The starting design is a 63-residue minibinder modelled against the small ribosomal subunit protein bS6 from a Clostridiales bacterium. It lays one strand alongside the target's sheet and rests a helix across the sheet's face. No experiment stands behind what follows: the structures and all judgements of binding are computed.

Target sequence: MSTGYIIISAENAVLGFRNERKPNLSKRRYNMNKYELMYIISCDTAEEKREELIKKFSSYVEAKGGVVEGIDKIGMKKLAYPINFKNEGFYVLMNIQLNPAEVDAMAKLMNITEGIVRQLFVRKEA

Starting design: QPIRFEIIPNDDGTLDAFLPADPRLNLPRPPVFRFYVGVDPEDINYEEYAPLIQVWLERRFRQ

The two are predicted to dock like this:
């Protein structure tokens, strides 16, 4: 089964924009975007290590000057397809603010982190 | 309530999820969502991102 098929109601994007003059320090305060970061931790990872991974990435965001707005430990779910020969994984959703210049580096770090199966970022509209 | 979507990889290493038009949802356009995954386009196995995209869509549209 390569994809799941679900018929759902759609939700509209949030609309809004402002025409403001940037302060010279906008890089520190106004160059942050809001993201949803969702990732799967391997089912073979012990609960203690899962907590360490979650803390590792929340701390990484803060170390880069970002903000962790919330962490939702969604839990263990069966995968629609096996990844690395596993049929389940532990899903985490983090709502964060992060400089967009840091997103690629963080994604790449997560891609090489033991215990992280897959991850993705979704930019949230302000 | 399955969510149907297609994954289209982009040249910059992002993935687009295209949901089909659904007249019952009365949308002006089929929604498209872009995901940043940090993998080179030639190295990506985009089908392995379907589990993440599916859960993300379920949470967005069920709530």
């Amino acid at each position: 089964m390569s994809t799941g098929y679900i018929i759902i109601s759609a939700e509209n994007a949030v609309l809004g924009f402002r025409n403001e003059r940037k302060p010279n320090l906008s890089k520190r305060r106004y160059n942050m975007n809001k993201y949803e970061l969702m990732y799967i931790i391997s089912c073979d990872t012990a609960e203690e290590k899962r907590e360490e991974l979650i803390k590792k990435f929340s701390s990484y965001v803060e170390a880069k000057g970002g903000v962790v707005e919330g962490i939702d430990k969604i839990g263990m779910k069966k995968l629609a397809y096996p990844i690395n020969f596993k049929n389940e994984g532990f899903y985490v959703l983090m709502n964060i603010q992060l400089n967009p210049a840091e997103v690629d580096a963080m994604a790449k770090l997560m891609n090489i982190t033991e215990g992280i199966v897959r991850q993705l970022f979704v930019r949230k509209e302000a | 309530q399955p969510i149907r979507f297609e994954i289209i990889p982009n040249d910059d290493g992002t993935l687009d999820a295209f949901l089909p038009a659904d007249p019952r949802l009365n949308l002006p356009r089929p929604p498209v969502f872009r995901f940043y995954v940090g993998v080179d386009p030639e190295d990506i196995n985009y089908e392995e991102y379907a589990p993440l995209i599916q859960v993300w869509l379920e949470r967005r549209f069920r709530q």

In the binder's third strand, Tyr36 pairs backbone to backbone with target Phe121, and Phe35 lies against target Leu120 and Val122. In the next loop, the backbones of Val37 and Gly38 hydrogen-bond to target Asn111. On the binder helix, Leu52 sits among target Met38, Ile40, Tyr91, Leu120 and their neighbours, with Val55 and Trp56 covering adjoining surface. Binder Glu48 and Arg59 form salt bridges with target Arg118 and Asp72, respectively. Each variant is built on and compared with the parent, the best design up to that point.

The first variant swaps Arg4 to Thr and Arg34 to Ile, and is predicted to bind much more weakly. Loop position 4 has no lasting contact in either form. Arg34, in the strand, only grazes target Phe121 and Val122, whereas Ile34 meets target Arg18 in a shifted pose, where binder Asp16 also forms a salt bridge with that arginine. These new contacts evidently do not compensate for the move, and neither swap can be blamed alone.

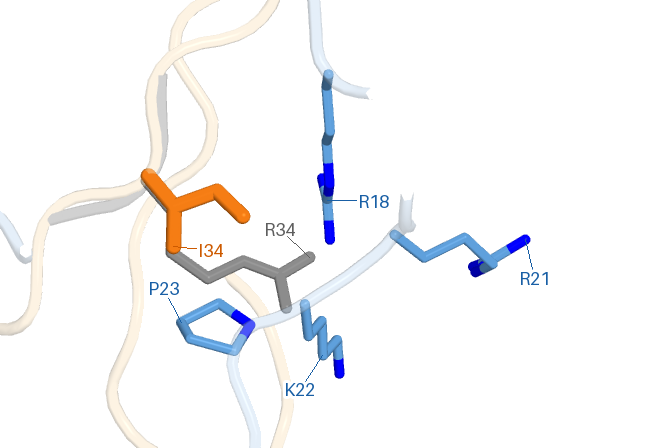
Arg34 to Ile near target Arg18, Arg21, Lys22 and Pro23, with the old binder laid onto the new pose; the old side chain is gray, the new one orange and the target's residues blue. The close-ups each come from a single predicted structure, whose polar contacts are dashed; a bond that most other predictions lack is treated as absent in the text.

With Ile3 to Met and Leu57 to Val, predicted binding is reduced. Neither the loop position nor the helix position holds a contact with the target before or after, yet the pose moves. The contacts do not explain the loss.

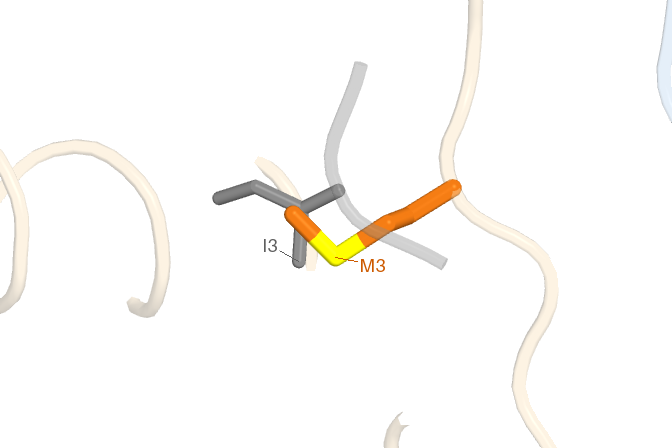
Ile3 to Met, with the old binder laid onto the new pose and no target residue near enough to draw.

Swapping Trp56 to Leu sharply reduces predicted binding. The tryptophan covers target Met38 and Val122 and hydrogen-bonds to target Glu36. Leucine still touches Met38 and Glu36, but cannot make that bond and no longer reaches Val122. As the pose shifts, binder Tyr36 turns from target Phe121 toward Val103 and Asp104, and binder Leu52 loses target Tyr91. A broad aromatic side chain here probably helps seat the helix.

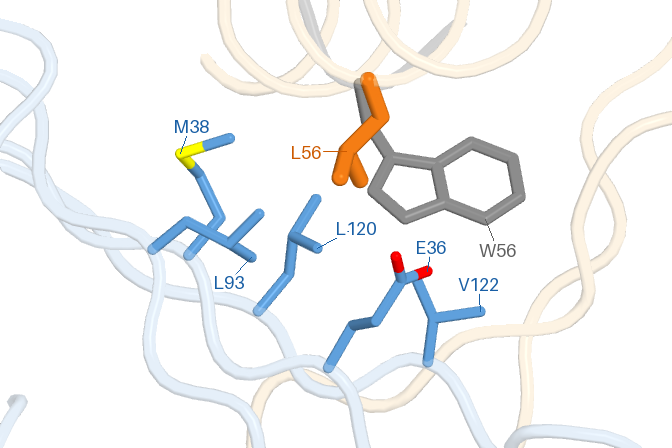
Trp56 to Leu among target Glu36, Met38, Leu93, Leu120 and Val122.

A variant carrying Phe5 to Gln and Tyr49 to Leu is predicted to bind far more weakly. In the parent, Phe5 is a loop residue with no persistent target contact, and Tyr49 leans from the helix onto target Arg118. The variant cannot be placed reliably on the target, so its contacts are unknown. Losing the ring beside the arginine could be responsible, as could disturbing the binder's own fold.

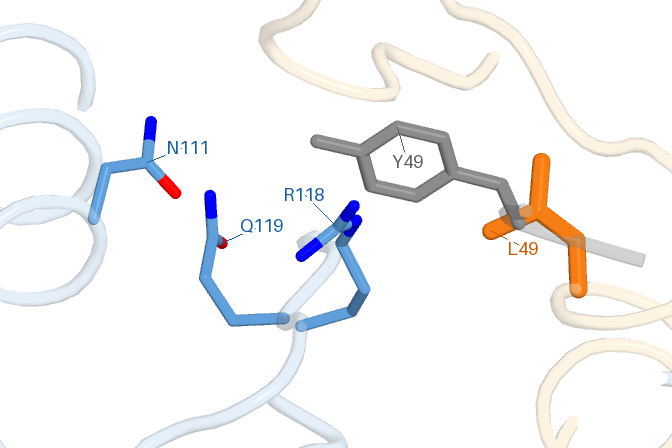
Tyr49 to Leu near target Asn111, Arg118 and Gln119, with the variant laid onto the parent's pose.

Predicted binding is reduced when Leu25 to Arg is combined with Gly38 to Glu. Loop position 25 stays clear of the target. Glu38 gives up the glycine's backbone bond to target Asn111, instead hydrogen-bonding to target Ile7 and Ser9 and forming a salt bridge with Arg123. The binder strand now pairs with target Glu11 and Ala13, abandoning Phe121, Leu120 and Val122. The original strand pairing appears to be worth more than this alternative.

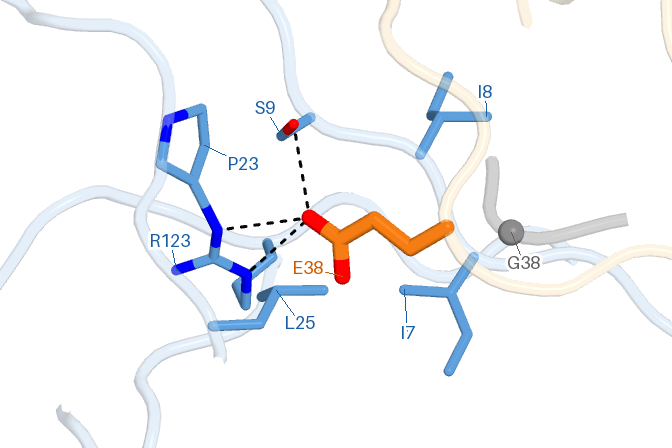
Gly38 to Glu with target Ile7, Ile8, Ser9, Pro23, Leu25 and Arg123, the old binder laid onto the new pose.

The variant with Leu52 to Ile is predicted to bind more tightly, and becomes the parent. Isoleucine touches the same target residues as leucine: Met38, Tyr39, Ile40, Tyr91, Arg118, Gln119 and Leu120. Nearby, binder Glu48 gains a backbone hydrogen bond to target Arg118 and lets go of target Ile83. Since the two side chains are equal in size, the gain plausibly comes from shape, with branching closer to the backbone suiting this largely hydrophobic pocket.

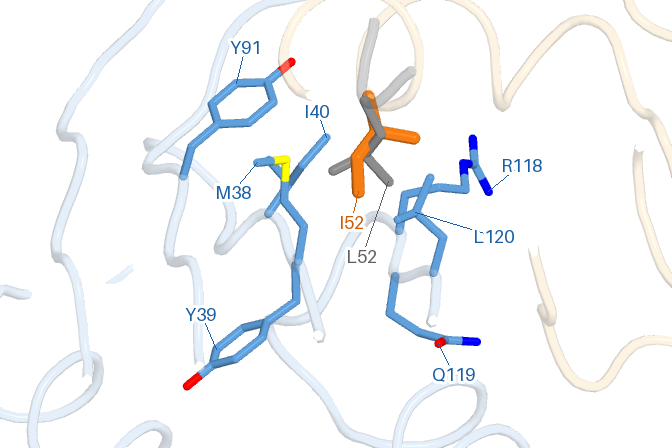
Leu52 to Ile among target Met38, Tyr39, Ile40, Tyr91, Arg118, Gln119 and Leu120.

Changing Ile52 to Gly greatly reduces predicted binding. Without a side chain, the position only brushes target Met38, Ile40, Tyr91 and Leu120, and the pose shifts. The emptied pocket is the likely cause, and glycine's flexibility may also loosen the helix.

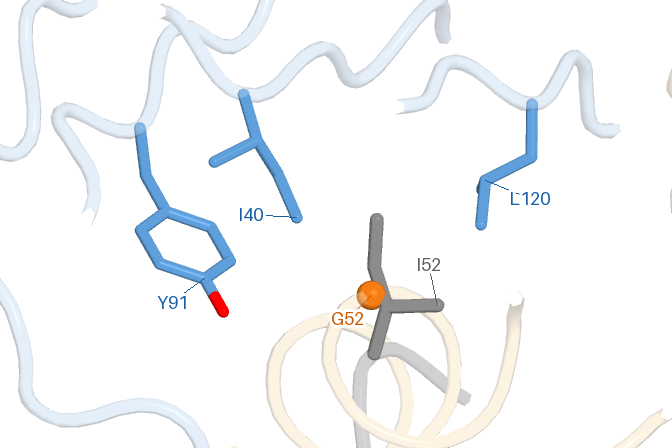
Ile52 to Gly near target Ile40, Tyr91 and Leu120, with the old binder laid onto the new pose.

Ala50 to Ser together with Arg59 to Lys gives a variant predicted to bind much more weakly. Both lie on the helix. Serine loses the alanine's contact with target Tyr81. Lysine keeps the salt bridge to target Asp72 and the contact with Ile74, and adds Leu93, while binder Arg60 pairs with target Glu36 in a shifted pose. Preserving the charge at position 59 is not enough in this combination, though the cost may lie with either swap.

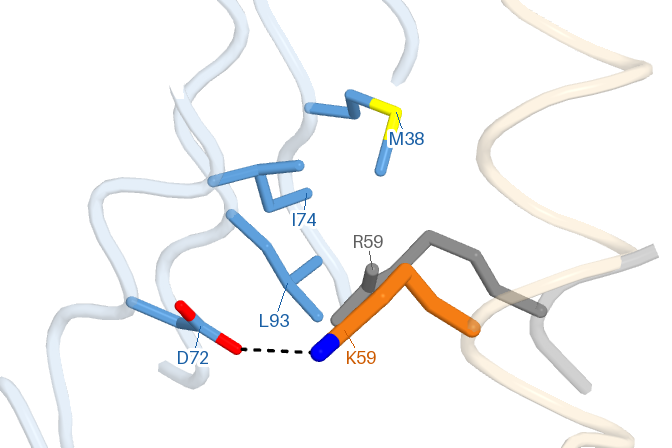
Arg59 to Lys with target Met38, Asp72, Ile74 and Leu93, the old binder laid onto the new pose.

For Pro31 to Arg with Trp56 to Phe, predicted binding is improved, and both swaps pass into the parent. Strand position 31 makes no regular contact either way. Phenylalanine drops the hydrogen bond to target Glu36 but still covers Met38 and Val122, and binder Arg60 takes up Glu36 in a salt bridge. Set beside the leucine variant, this suggests that an aromatic ring reaching Val122 matters more than the hydrogen bond. Which swap supplies the gain is unresolved.

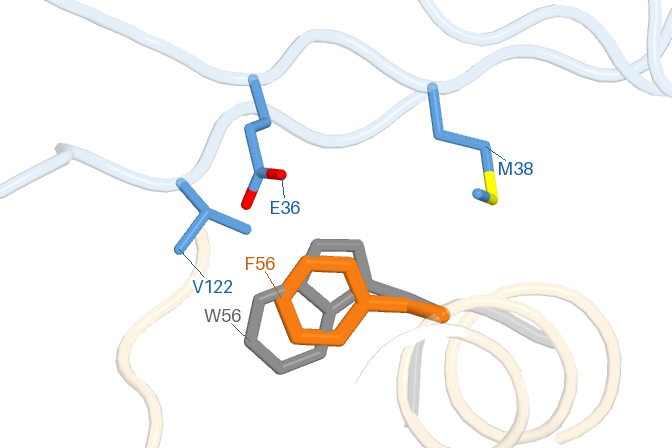
Trp56 to Phe beside target Glu36, Met38 and Val122.

Pairing Gly38 to Asp with Ile52 to Ala leads to a large fall in predicted binding. Asp38 touches target Ala107 and forms a salt bridge with Lys108, but sits close to the like-charged Asp104. The pose moves, and the backbone bonds from binder positions 37 and 38 to target Asn111 are lost. Ala52 hardly reaches the pocket walls. Underfilling, as with glycine, could account for much of the fall, and charge repulsion may add to it.

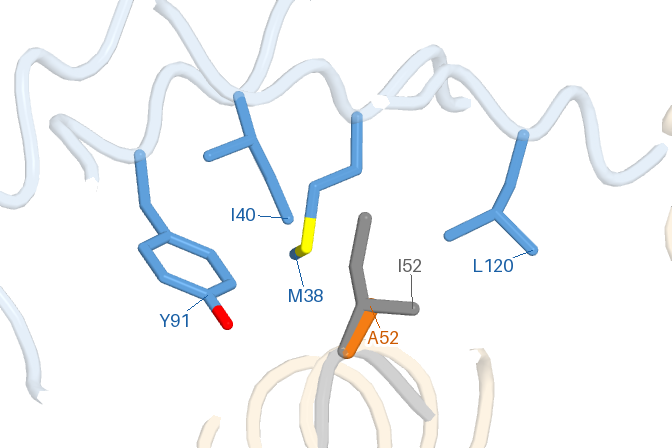
Ile52 to Ala near target Met38, Ile40, Tyr91 and Leu120, with the old binder laid onto the new pose.

With Gly38 to Asn alone, predicted binding is essentially unchanged, and the parent keeps its glycine. Asparagine preserves the backbone bond to target Asn111, rests against target Asp104 and hydrogen-bonds to its backbone. Binder Glu47 also picks up target Tyr81. The loop thus has room for a neutral polar side chain, although the added contacts bring no clear benefit.

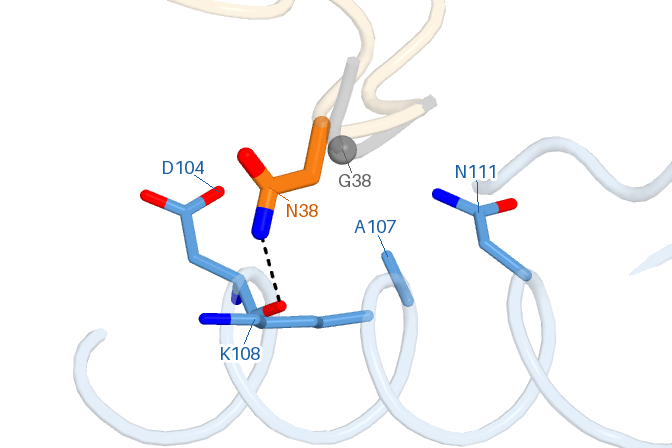
Gly38 to Asn beside target Asp104, Ala107, Lys108 and Asn111.

A variant combining Gly38 to Ala and Arg59 to Tyr is predicted to bind more weakly. Alanine retains the bond to target Asn111 and adds a contact with Ala107. Tyrosine lies against target Ile74 and Leu93, but replaces the salt bridge to Asp72 with a hydrogen bond, and the pose shifts. Because position 38 tolerates the larger asparagine, the lost charge pair is the likelier cause, though it is not tested separately.

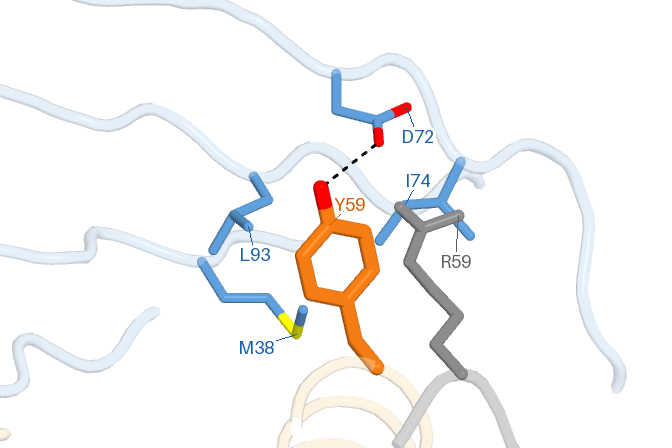
Arg59 to Tyr with target Met38, Asp72, Ile74 and Leu93.

Replacing Ile52 with Trp reduces predicted binding by a wide margin. The indole keeps target Ile40 and Arg118 but leaves Met38, Tyr91 and Leu120, reaching instead toward the target loop at Leu79, Ala80, Tyr81 and Ile83. Despite a hydrogen bond to Tyr81, the shifted helix loses the packing of binder Glu48 and Tyr49 against target Arg118, and of Val55 against target Lys77. Tryptophan appears too bulky for the pocket.

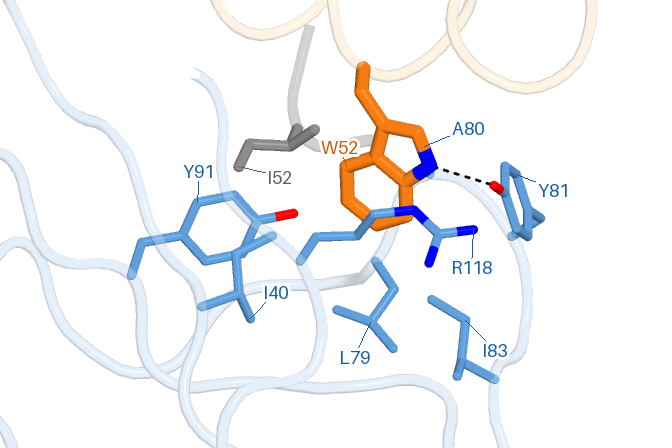
Ile52 to Trp among target Ile40, Leu79, Ala80, Tyr81, Ile83, Tyr91 and Arg118.

Val39 to Ala and Pro51 to Phe yield a variant predicted to bind far more weakly. Alanine loses the loop valine's faint contact with target Asn111. On the helix, Pro51 only skims target Leu79, Tyr81 and Tyr91, whereas phenylalanine presses against Lys78, Leu79 and Ala80. The pose changes, and binder Ile52 parts from target Met38 and Tyr39. The ring may lever the helix out of its seat, but the paired swap leaves this uncertain.

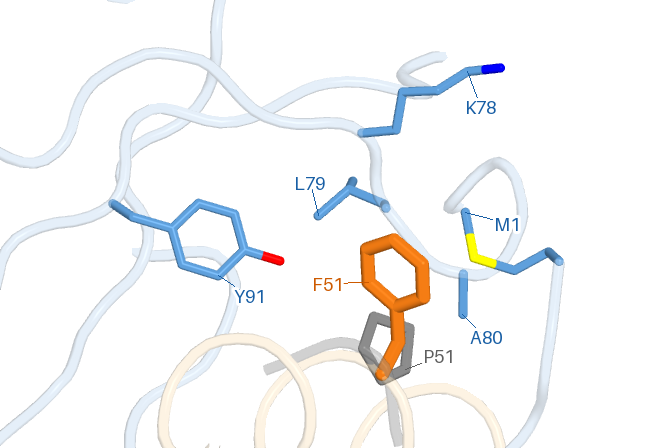
Pro51 to Phe near target Met1, Lys78, Leu79, Ala80 and Tyr91, with the old binder laid onto the new pose.

Predicted binding is heavily reduced by Tyr36 to Leu with Pro51 to Lys. No dependable placement emerges for this variant, so only the parent's contacts offer clues. Leucine could in principle keep the backbone pairing with target Phe121, but lacks the tyrosine ring that lies against it. Lysine brings length and positive charge near the target loop around Leu79, which is flanked by lysines. Either change might unsettle the complex.

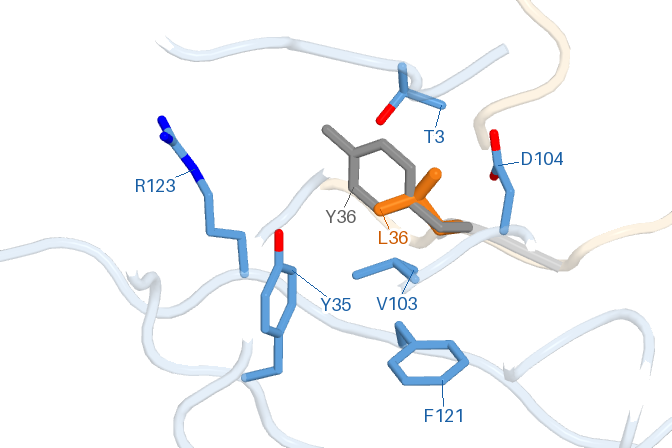
Tyr36 to Leu with target Thr3, Tyr35, Val103, Asp104, Phe121 and Arg123.

The variant with Tyr49 to Trp and Phe56 to Trp is predicted to bind more tightly, and replaces the parent. Trp49 keeps the contact with target Arg118, offering a broader aromatic face of the kind that suits arginine. Trp56 covers target Met38 and Val122 and restores the hydrogen bond to Glu36, while binder Arg60 loses its salt bridge there and Ile52 loses target Tyr39. The two swaps' contributions cannot be separated.

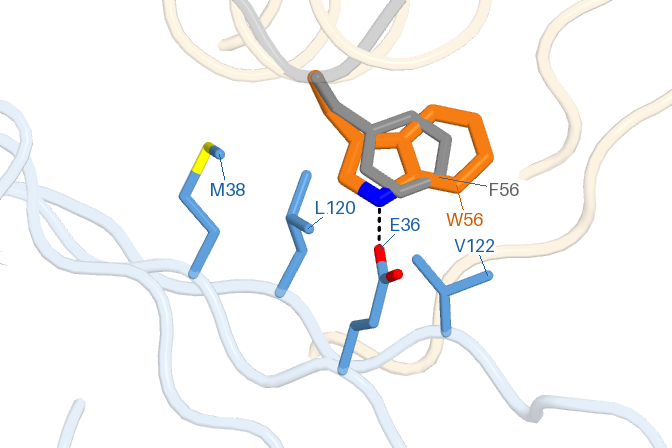
Phe56 to Trp beside target Glu36, Met38, Leu120 and Val122.

This variant is the best overall, with a confidently modelled interface and predicted binding much improved over the start. Its net swaps are Pro31 to Arg, Tyr49 to Trp and Leu52 to Ile.

Final design: QPIRFEIIPNDDGTLDAFLPADPRLNLPRPRVFRFYVGVDPEDINYEEWAPIIQVWLERRFRQ

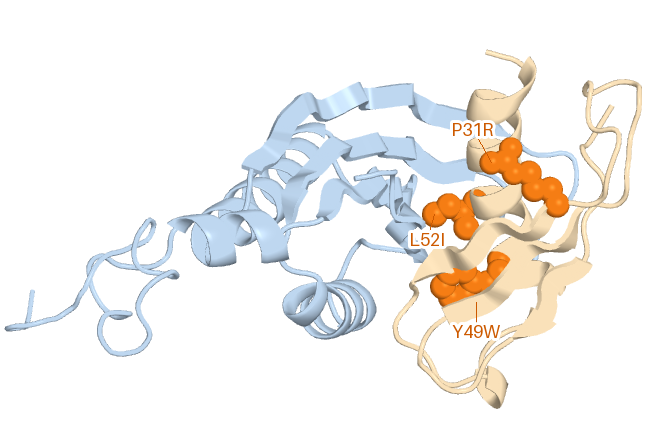
The whole final complex, with the target pale blue, the binder pale orange and the side chains that differ from the start as orange spheres.

For this target, the predictions favor a binder that pairs a strand with target Phe121 and seats a helix over target Met38, Ile40, Tyr91 and Leu120. Binder position 52 calls for a medium-sized aliphatic side chain, with isoleucine ahead of leucine and both far ahead of glycine or tryptophan. Position 56 is best served by an aromatic ring spanning target Met38 and Val122, either tryptophan or phenylalanine. The best design also keeps binder Phe35 and Tyr36 along the strand, an aromatic at 49 and Glu48 against target Arg118, and Arg59 opposite target Asp72, although none of these is tested alone. Glycine or asparagine at binder position 38 preserves the backbone bond to target Asn111. The predictions argue against underfilling or overfilling the pocket at 52 and, on the less certain evidence of paired swaps, against acidic residues at 38, large side chains at 51, and new contacts gained by displacing the strand or helix.